The starting design was a nanobody that lay across several loops, strands and a helix of a Bacteroidales thioredoxin, touching it with all three CDRs. Every structure and binding outcome here was computed by a model, and none was measured.

Target sequence: MPVIHLSEKEFSEKVVNIETISSQWKYKGDKPALIDFFATWCGPCKALSPILEELAEEYKDRIYIYKIDVDKEEKLSEIFGIRTVPTLLFSPLKGDPYMTSGVIPKHELKKKIEEILLK

Starting nanobody: QVQLQESGGGLVQPGGSLRLSCAASGFPIRLSLMSWVRQAPGKGLEVVSDIYALSDETYYADSVRGRFTISRDNAKNTLYLQMNSLKPEDTAVYYCAKPRGLKDPADFAYRGPGTQVTVSS

Folding the sequences together gives this model.
Amino acid sequence: MPVIHLSEKEFSEKVVNIETISSQWKYKGDKPALIDFFATWCGPCKALSPILEELAEEYKDRIYIYKIDVDKEEKLSEIFGIRTVPTLLFSPLKGDPYMTSGVIPKHELKKKIEEILLK
Amino acid sequence: QVQLQESGGGLVQPGGSLRLSCAASGFPIRLSLMSWVRQAPGKGLEVVSDIYALSDETYYADSVRGRFTISRDNAKNTLYLQMNSLKPEDTAVYYCAKPRGLKDPADFAYRGPGTQVTVSS
Repeated sequence: MPVIHLSEKEFSEKVVNIETISSQWKYKGDKPALIDFFATWCGPCKALSPILEELAEEYKDRIYIYKIDVDKEEKLSEIFGIRTVPTLLFSPLKGDPYMTSGVIPKHELKKKIEEILLK
Repeated sequence: QVQLQESGGGLVQPGGSLRLSCAASGFPIRLSLMSWVRQAPGKGLEVVSDIYALSDETYYADSVRGRFTISRDNAKNTLYLQMNSLKPEDTAVYYCAKPRGLKDPADFAYRGPGTQVTVSS
């Protein structure tokens, strides 16, 4: 399963409906999701991209991995107050989402996937 | 529309404490990264602390780490900054801020009117 780029419309369809978004996280997907907010000019984002491709294959059929270009998807950036990139959003099937910014080594990213998305 | 209103500033002696509040409207505060920023006399804006969207993760500037605590009450849609062990160097106007995104990297963010904190030497 490749890493999939999301528009605002696709985010509303696959993750949460941004037209009715509230403090309650009502995730719509059938598998947990990892979402990467990135920019094309961002060096650490470029370094993260191949790691996400590896994880998409490693966790094939168990999670979705999405990317959102913050320059193209300005409404999403505003909703979540994205100030820095990369920013990672973890949306489990049930329970609270988790969001963190900055560079994370692959082994820490896998640990968060296991603890937040797959538990 | 996004609106932010700071309160709780004042005059305090060195070593004292203050608790700042920021009432937010127009968006659920849980869903956004929120910041406290300050502007000391004759200086630019400094990010004091962040609280990340949808998590308990926080950031603190080195100058305030261990003395200040950022928090939020999602039910009241309110952001807080607990400031302990205040120093004269903490004298500034403090602003509650919500990033608007990366549309303008020159820090184009929503801010309230600010609240003055004065720590007498």

Residues are numbered sequentially along each chain, not by an antibody scheme. CDR1 rested on the target loop from Ile21 to Trp25, and CDR2 met the strand carrying target Tyr98 and Met99. CDR3 reached from the target helix at Glu78 to Trp41 and Val85, while binder Asp50 formed a salt bridge with target Arg83.

The first variant, L33G, removed a CDR1 side chain that only grazed target Phe80 and Gly81. Computed binding went up, and this design became the parent, the base for further mutations. Gly33 made a backbone-to-backbone hydrogen bond with target Phe80, and binder Val47 and Tyr52 gained contact with target Arg83 and Ser101, respectively. The leucine had probably held the two main chains apart.

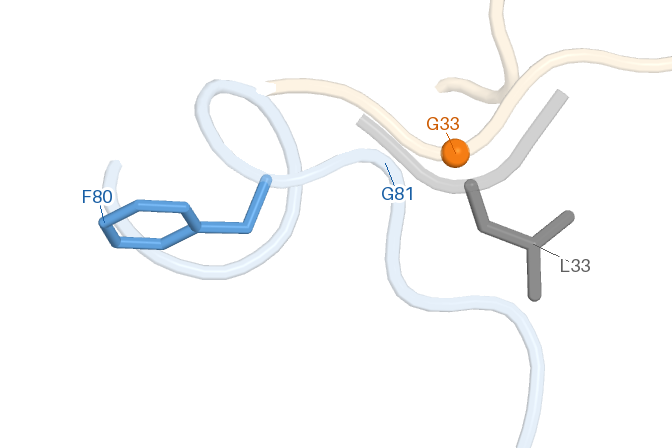
L33G beside target Phe80 and Gly81, with the old side chain gray, the new residue orange and the target blue. Dashes in these pictures mark polar contacts in a single prediction; only those that persist from model to model count as bonds in the text.

A53L enlarged a CDR2 alanine that sat against target Phe80 and Met99. Computed binding fell sharply. The complex could not be modelled with confidence, so crowding by the larger side chain is only a possible explanation.

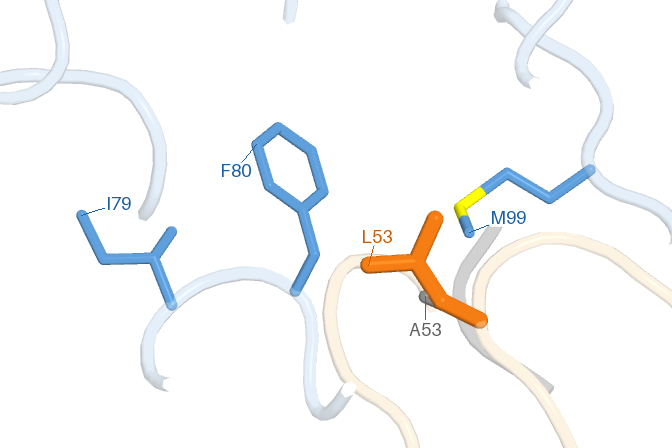
A53L with target Ile79, Phe80 and Met99.

In CDR1, P28Q replaced a proline resting on target Ser22 and Ser23. Computed binding hardly moved, and the parent was kept. The glutamine still touched Ser22, suggesting that this polar edge of the site did not depend on the proline ring.

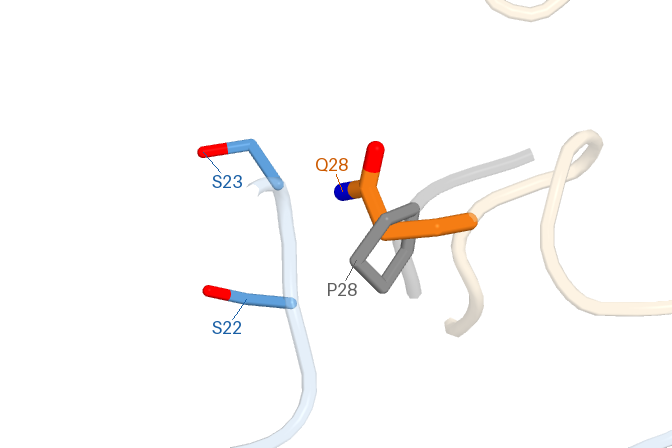
P28Q with target Ser22 and Ser23.

P99M exchanged the CDR3 proline lying against target Gly81 and Arg83 for a flexible methionine. This lowered computed binding. The methionine kept both neighbors and new backbone hydrogen bonds formed elsewhere, but binder Val47, Tyr52 and Ala53 lost contacts. The proline may have mattered for the shape it gave the loop.

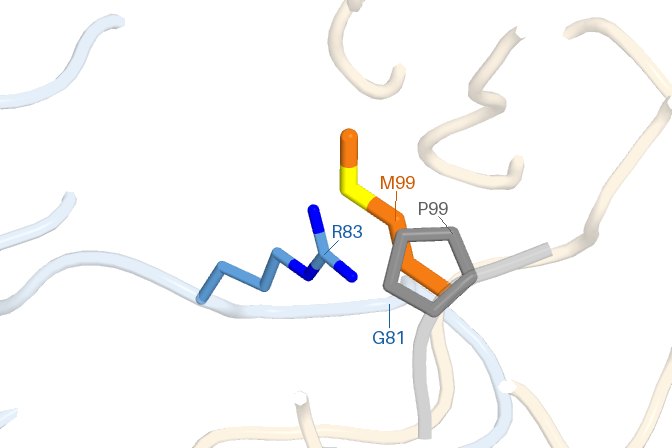
P99M with target Gly81 and Arg83.

P99V put a short, branched side chain at the same spot by target Gly81 and Arg83. The drop in computed binding was large. Valine also touched both residues, but binder Lys98 lost its hydrogen bond to the backbone of target Ile79. That both hydrophobic replacements fared worse pointed to proline's backbone constraint as the useful feature.

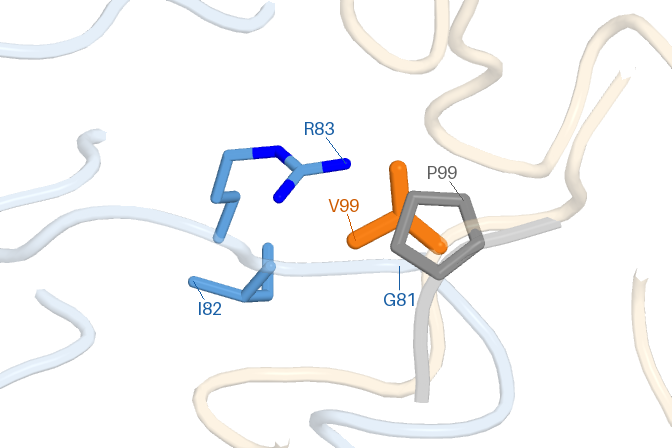
P99V with target Gly81, Ile82 and Arg83.

A53W placed the largest side chain where alanine had met target Phe80 and Met99. Computed binding went down steeply. The tryptophan additionally reached target Trp25, Ile82 and Leu89, but binder Leu31 came away from target Ile21, Ser22 and Ser23. As with leucine, the bulk probably did not fit the parent's pose, however many neighbors it found.

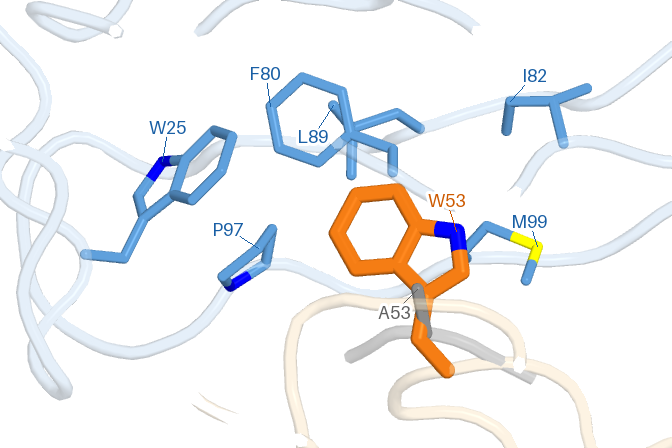
A53W among target Trp25, Phe80, Ile82, Leu89 and Met99.

S35E introduced an acid in place of a CDR1 serine at the fringe of target Arg83. Computed binding stayed level, and the mutation was not carried forward. Glu35 formed a salt bridge with the arginine while binder Asp50 lost its own, so one pairing apparently just replaced another.

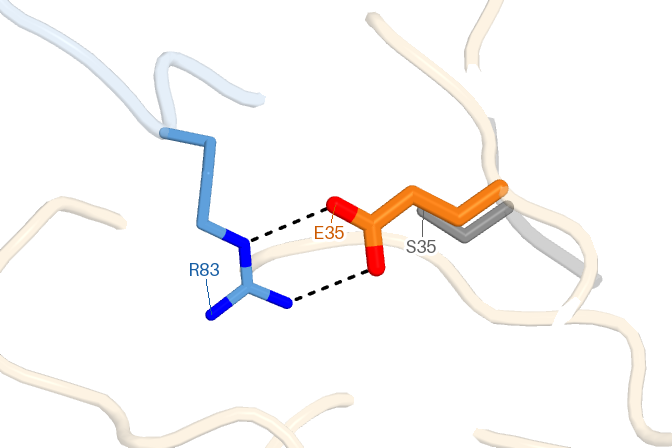
S35E with target Arg83.

L54G stripped the CDR2 side chain that nestled among target Trp25, Phe80, Pro97 and Met99. Computed binding declined. Glycine kept only a faint contact with Met99, and CDR1 lost contacts with target Ile21 and Ser23. Leaving this hydrophobic patch unfilled was the likely cost.

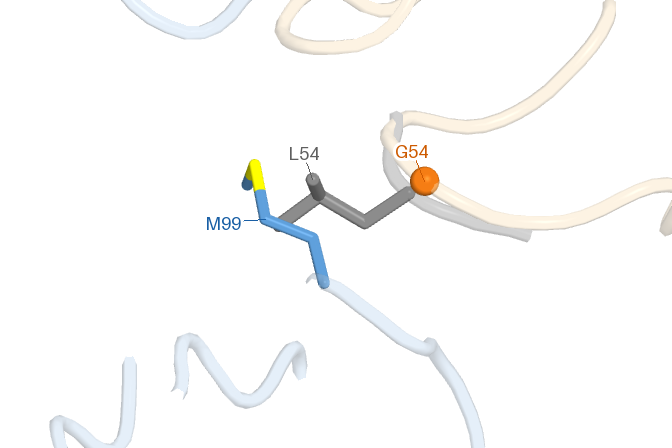
L54G near target Met99, with the old binder laid onto the new pose.

G101D added a charged side chain to a CDR3 glycine that brushed target Ile82 and Arg83. The result was lower computed binding. Despite the nearby arginine, the aspartate found no stable partner. The contacts say little about why, though the loop may need glycine's flexibility.

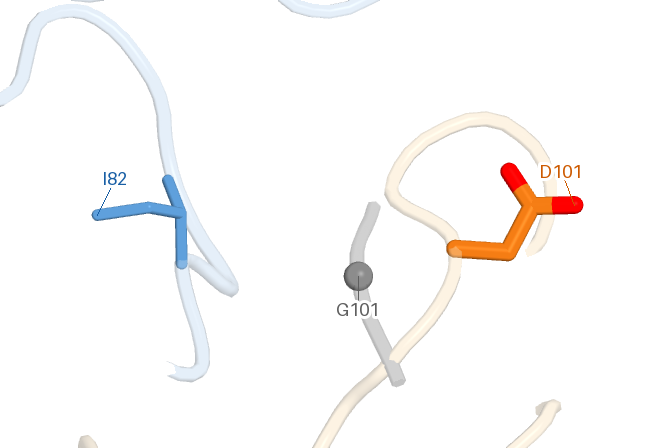
G101D with target Ile82.

L102E changed the CDR3 leucine surrounded by target Trp41, Val70 and the stretch from Ile82 to Val85. Computed binding went down. The glutamate touched Trp41 and Thr84 and hydrogen-bonded to the Val85 backbone, but lost the rest. That bond probably could not repay the cost of placing a charge in a largely nonpolar pocket.

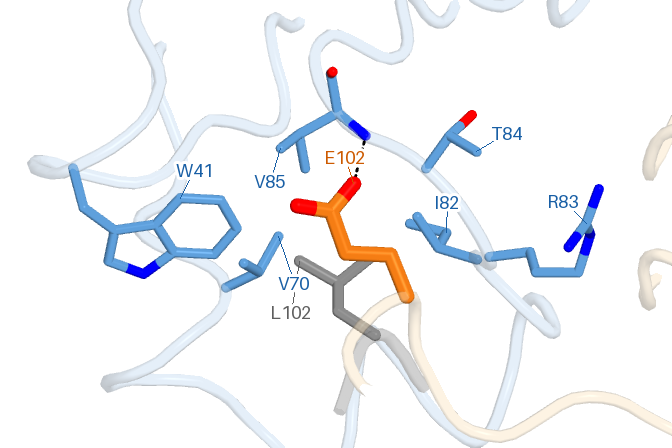
L102E among target Trp41, Val70 and Ile82 through Val85.

E57K reversed the charge of a CDR2 glutamate that hydrogen-bonded to target Tyr98 and Thr100. Computed binding decreased. The lysine bonded instead to the backbone of target Ser101. A carboxylate can accept hydrogen bonds from tyrosine and threonine hydroxyls, whereas a charged lysine cannot, which may explain the loss.

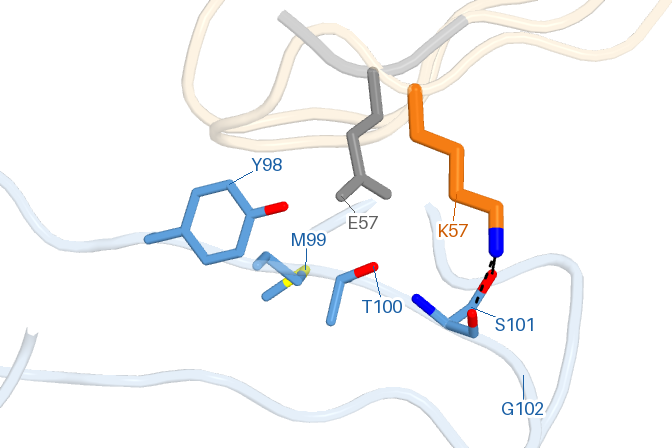
E57K along target Tyr98 through Gly102.

L54A shortened the leucine lying among target Trp25, Phe80, Pro97 and Met99 to a methyl group. Computed binding fell. Alanine held Pro97 and Met99 and added a backbone hydrogen bond to the latter, but no longer reached the aromatic rings. Together with the glycine variant, this suggested that the patch needs a sizable hydrophobic side chain.

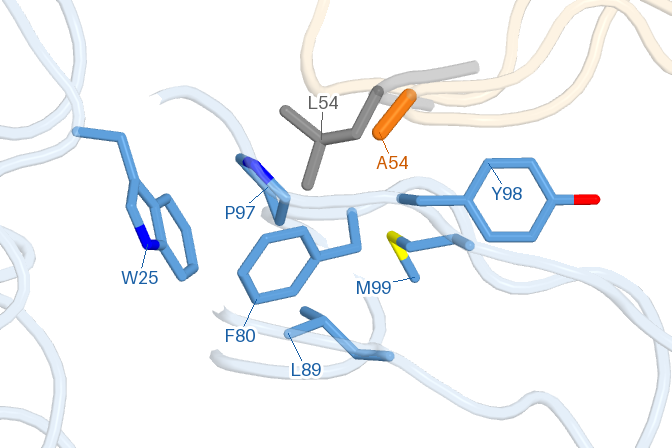
L54A with target Trp25, Phe80, Pro97 and Met99.

L102P substituted a rigid ring for the leucine in the pocket of target Trp41, Val70 and Ile82 through Val85. Computed binding rose, making L33G/L102P the parent. Proline gave up Trp41 and Arg83 but kept the other contacts, and binder Arg100 gained a backbone-to-backbone hydrogen bond with target Glu78. Unlike glutamate, proline kept the pocket nonpolar, and it may also have steadied CDR3.

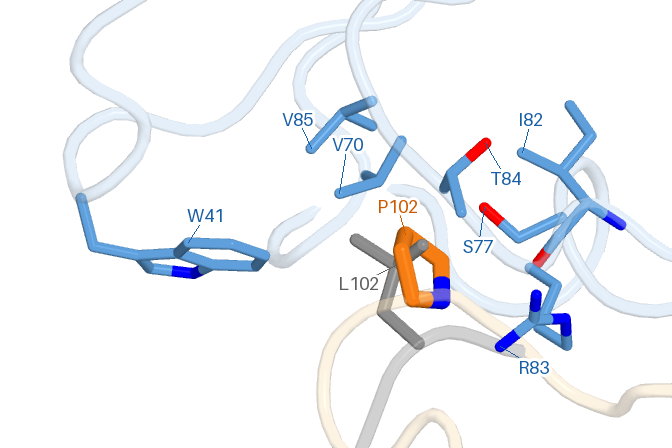
L102P among target Trp41, Val70 and Ile82 through Val85.

L31G removed the CDR1 side chain that leaned on target Ile21, Ser22 and Trp25. Computed binding was essentially unchanged, so the parent stayed. Glycine only skimmed target Ile79 and Phe80, and binder Pro28 and Arg30 lost contacts with target Ser23. These peripheral contacts seemingly contributed little, so their loss alone is unlikely to explain the earlier declines.

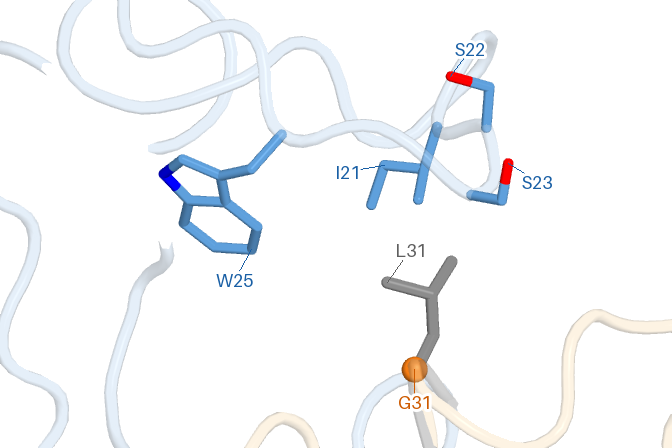
L31G with target Ile21, Ser22, Ser23 and Trp25.

P99E put an acid in place of the proline next to target Gly81 and Arg83. Computed binding dropped far below the parent's. No reliable pose emerged, leaving no contacts to interpret, but the result fit a need for proline that a nearby opposite charge could not offset.

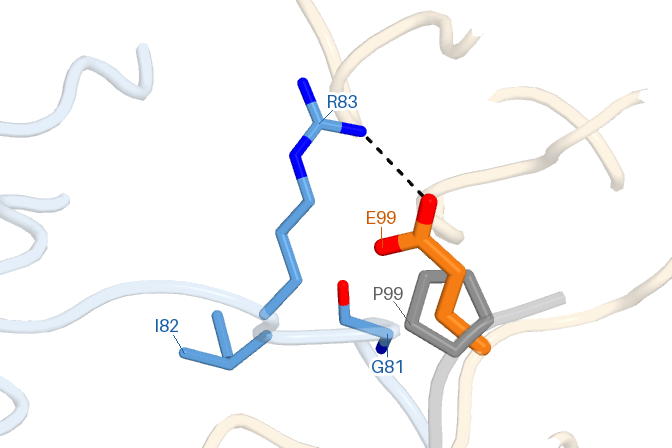
P99E with target Gly81, Ile82 and Arg83.

D50S neutralized the CDR2 aspartate that was salt-bridged to target Arg83. It made little difference to computed binding and was not kept. Serine hydrogen-bonded to the same arginine, which, along with new bonds from CDR2 to the backbone of target Met99 and Ser101, may have compensated for the lost charge.

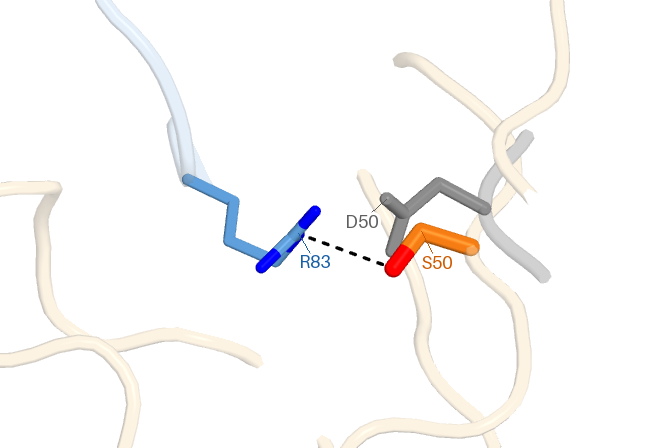
D50S with target Arg83.

Y52I swapped a CDR2 tyrosine lying on target Thr100 and Ser101 for a smaller aliphatic residue. Computed binding went up, and the mutation was kept. Isoleucine contacted target Met99 instead, as binder Ala53 let go of it, and binder Pro105 settled against target Arg83. The hydrophobic pairing with methionine plausibly suited this strand better than a ring against polar residues.

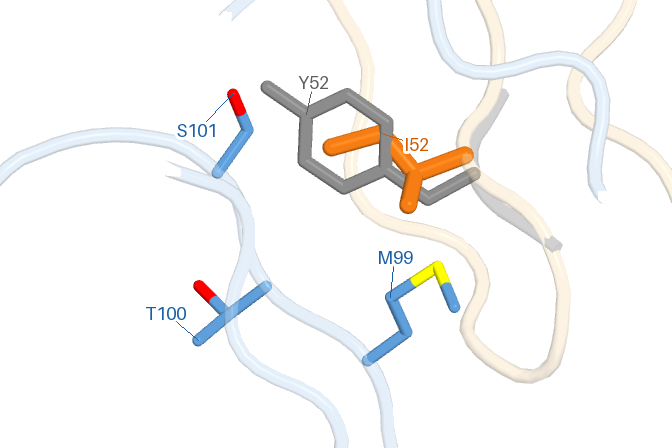
Y52I with target Met99, Thr100 and Ser101.

The best design overall was L33G/Y52I/L102P, with computed binding far above that of the start and a confidently predicted interface.

Final nanobody: QVQLQESGGGLVQPGGSLRLSCAASGFPIRLSGMSWVRQAPGKGLEVVSDIIALSDETYYADSVRGRFTISRDNAKNTLYLQMNSLKPEDTAVYYCAKPRGPKDPADFAYRGPGTQVTVSS

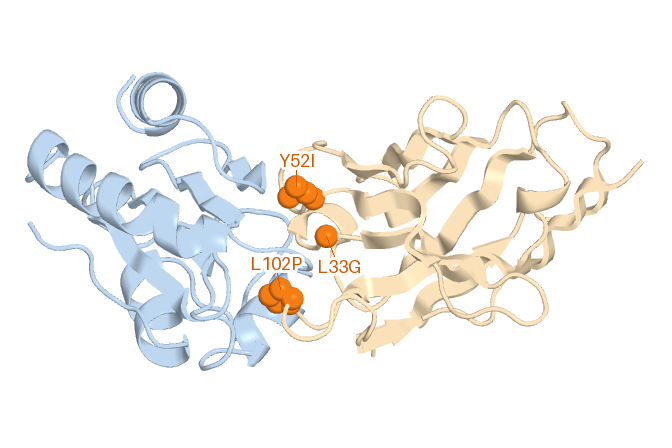
The final complex, with the target pale blue, the binder pale orange and side chains that differ from the start as orange spheres.

Against this target, the predictions favor close backbone approach and nonpolar side chains of the right size. On the binder, that means glycine at 33 to meet the backbone of target Phe80, isoleucine at 52 against target Met99, a small residue at 53, and leucine at 54 on the patch around target Trp25 and Pro97. In CDR3 they favor Pro99, Gly101 and Pro102, the last seated against target Val70, Thr84 and Val85. Binder Glu57 suits the hydroxyls of target Tyr98 and Thr100, while target Arg83 accepts either an acid or a neutral hydrogen-bonding partner at binder position 50. Binder positions 28, 31 and 35 each tolerated the one change tried. The predictions argue against bulk at 53, truncation at 54, lysine at 57, replacing the proline at 99, and acids at 101 or 102.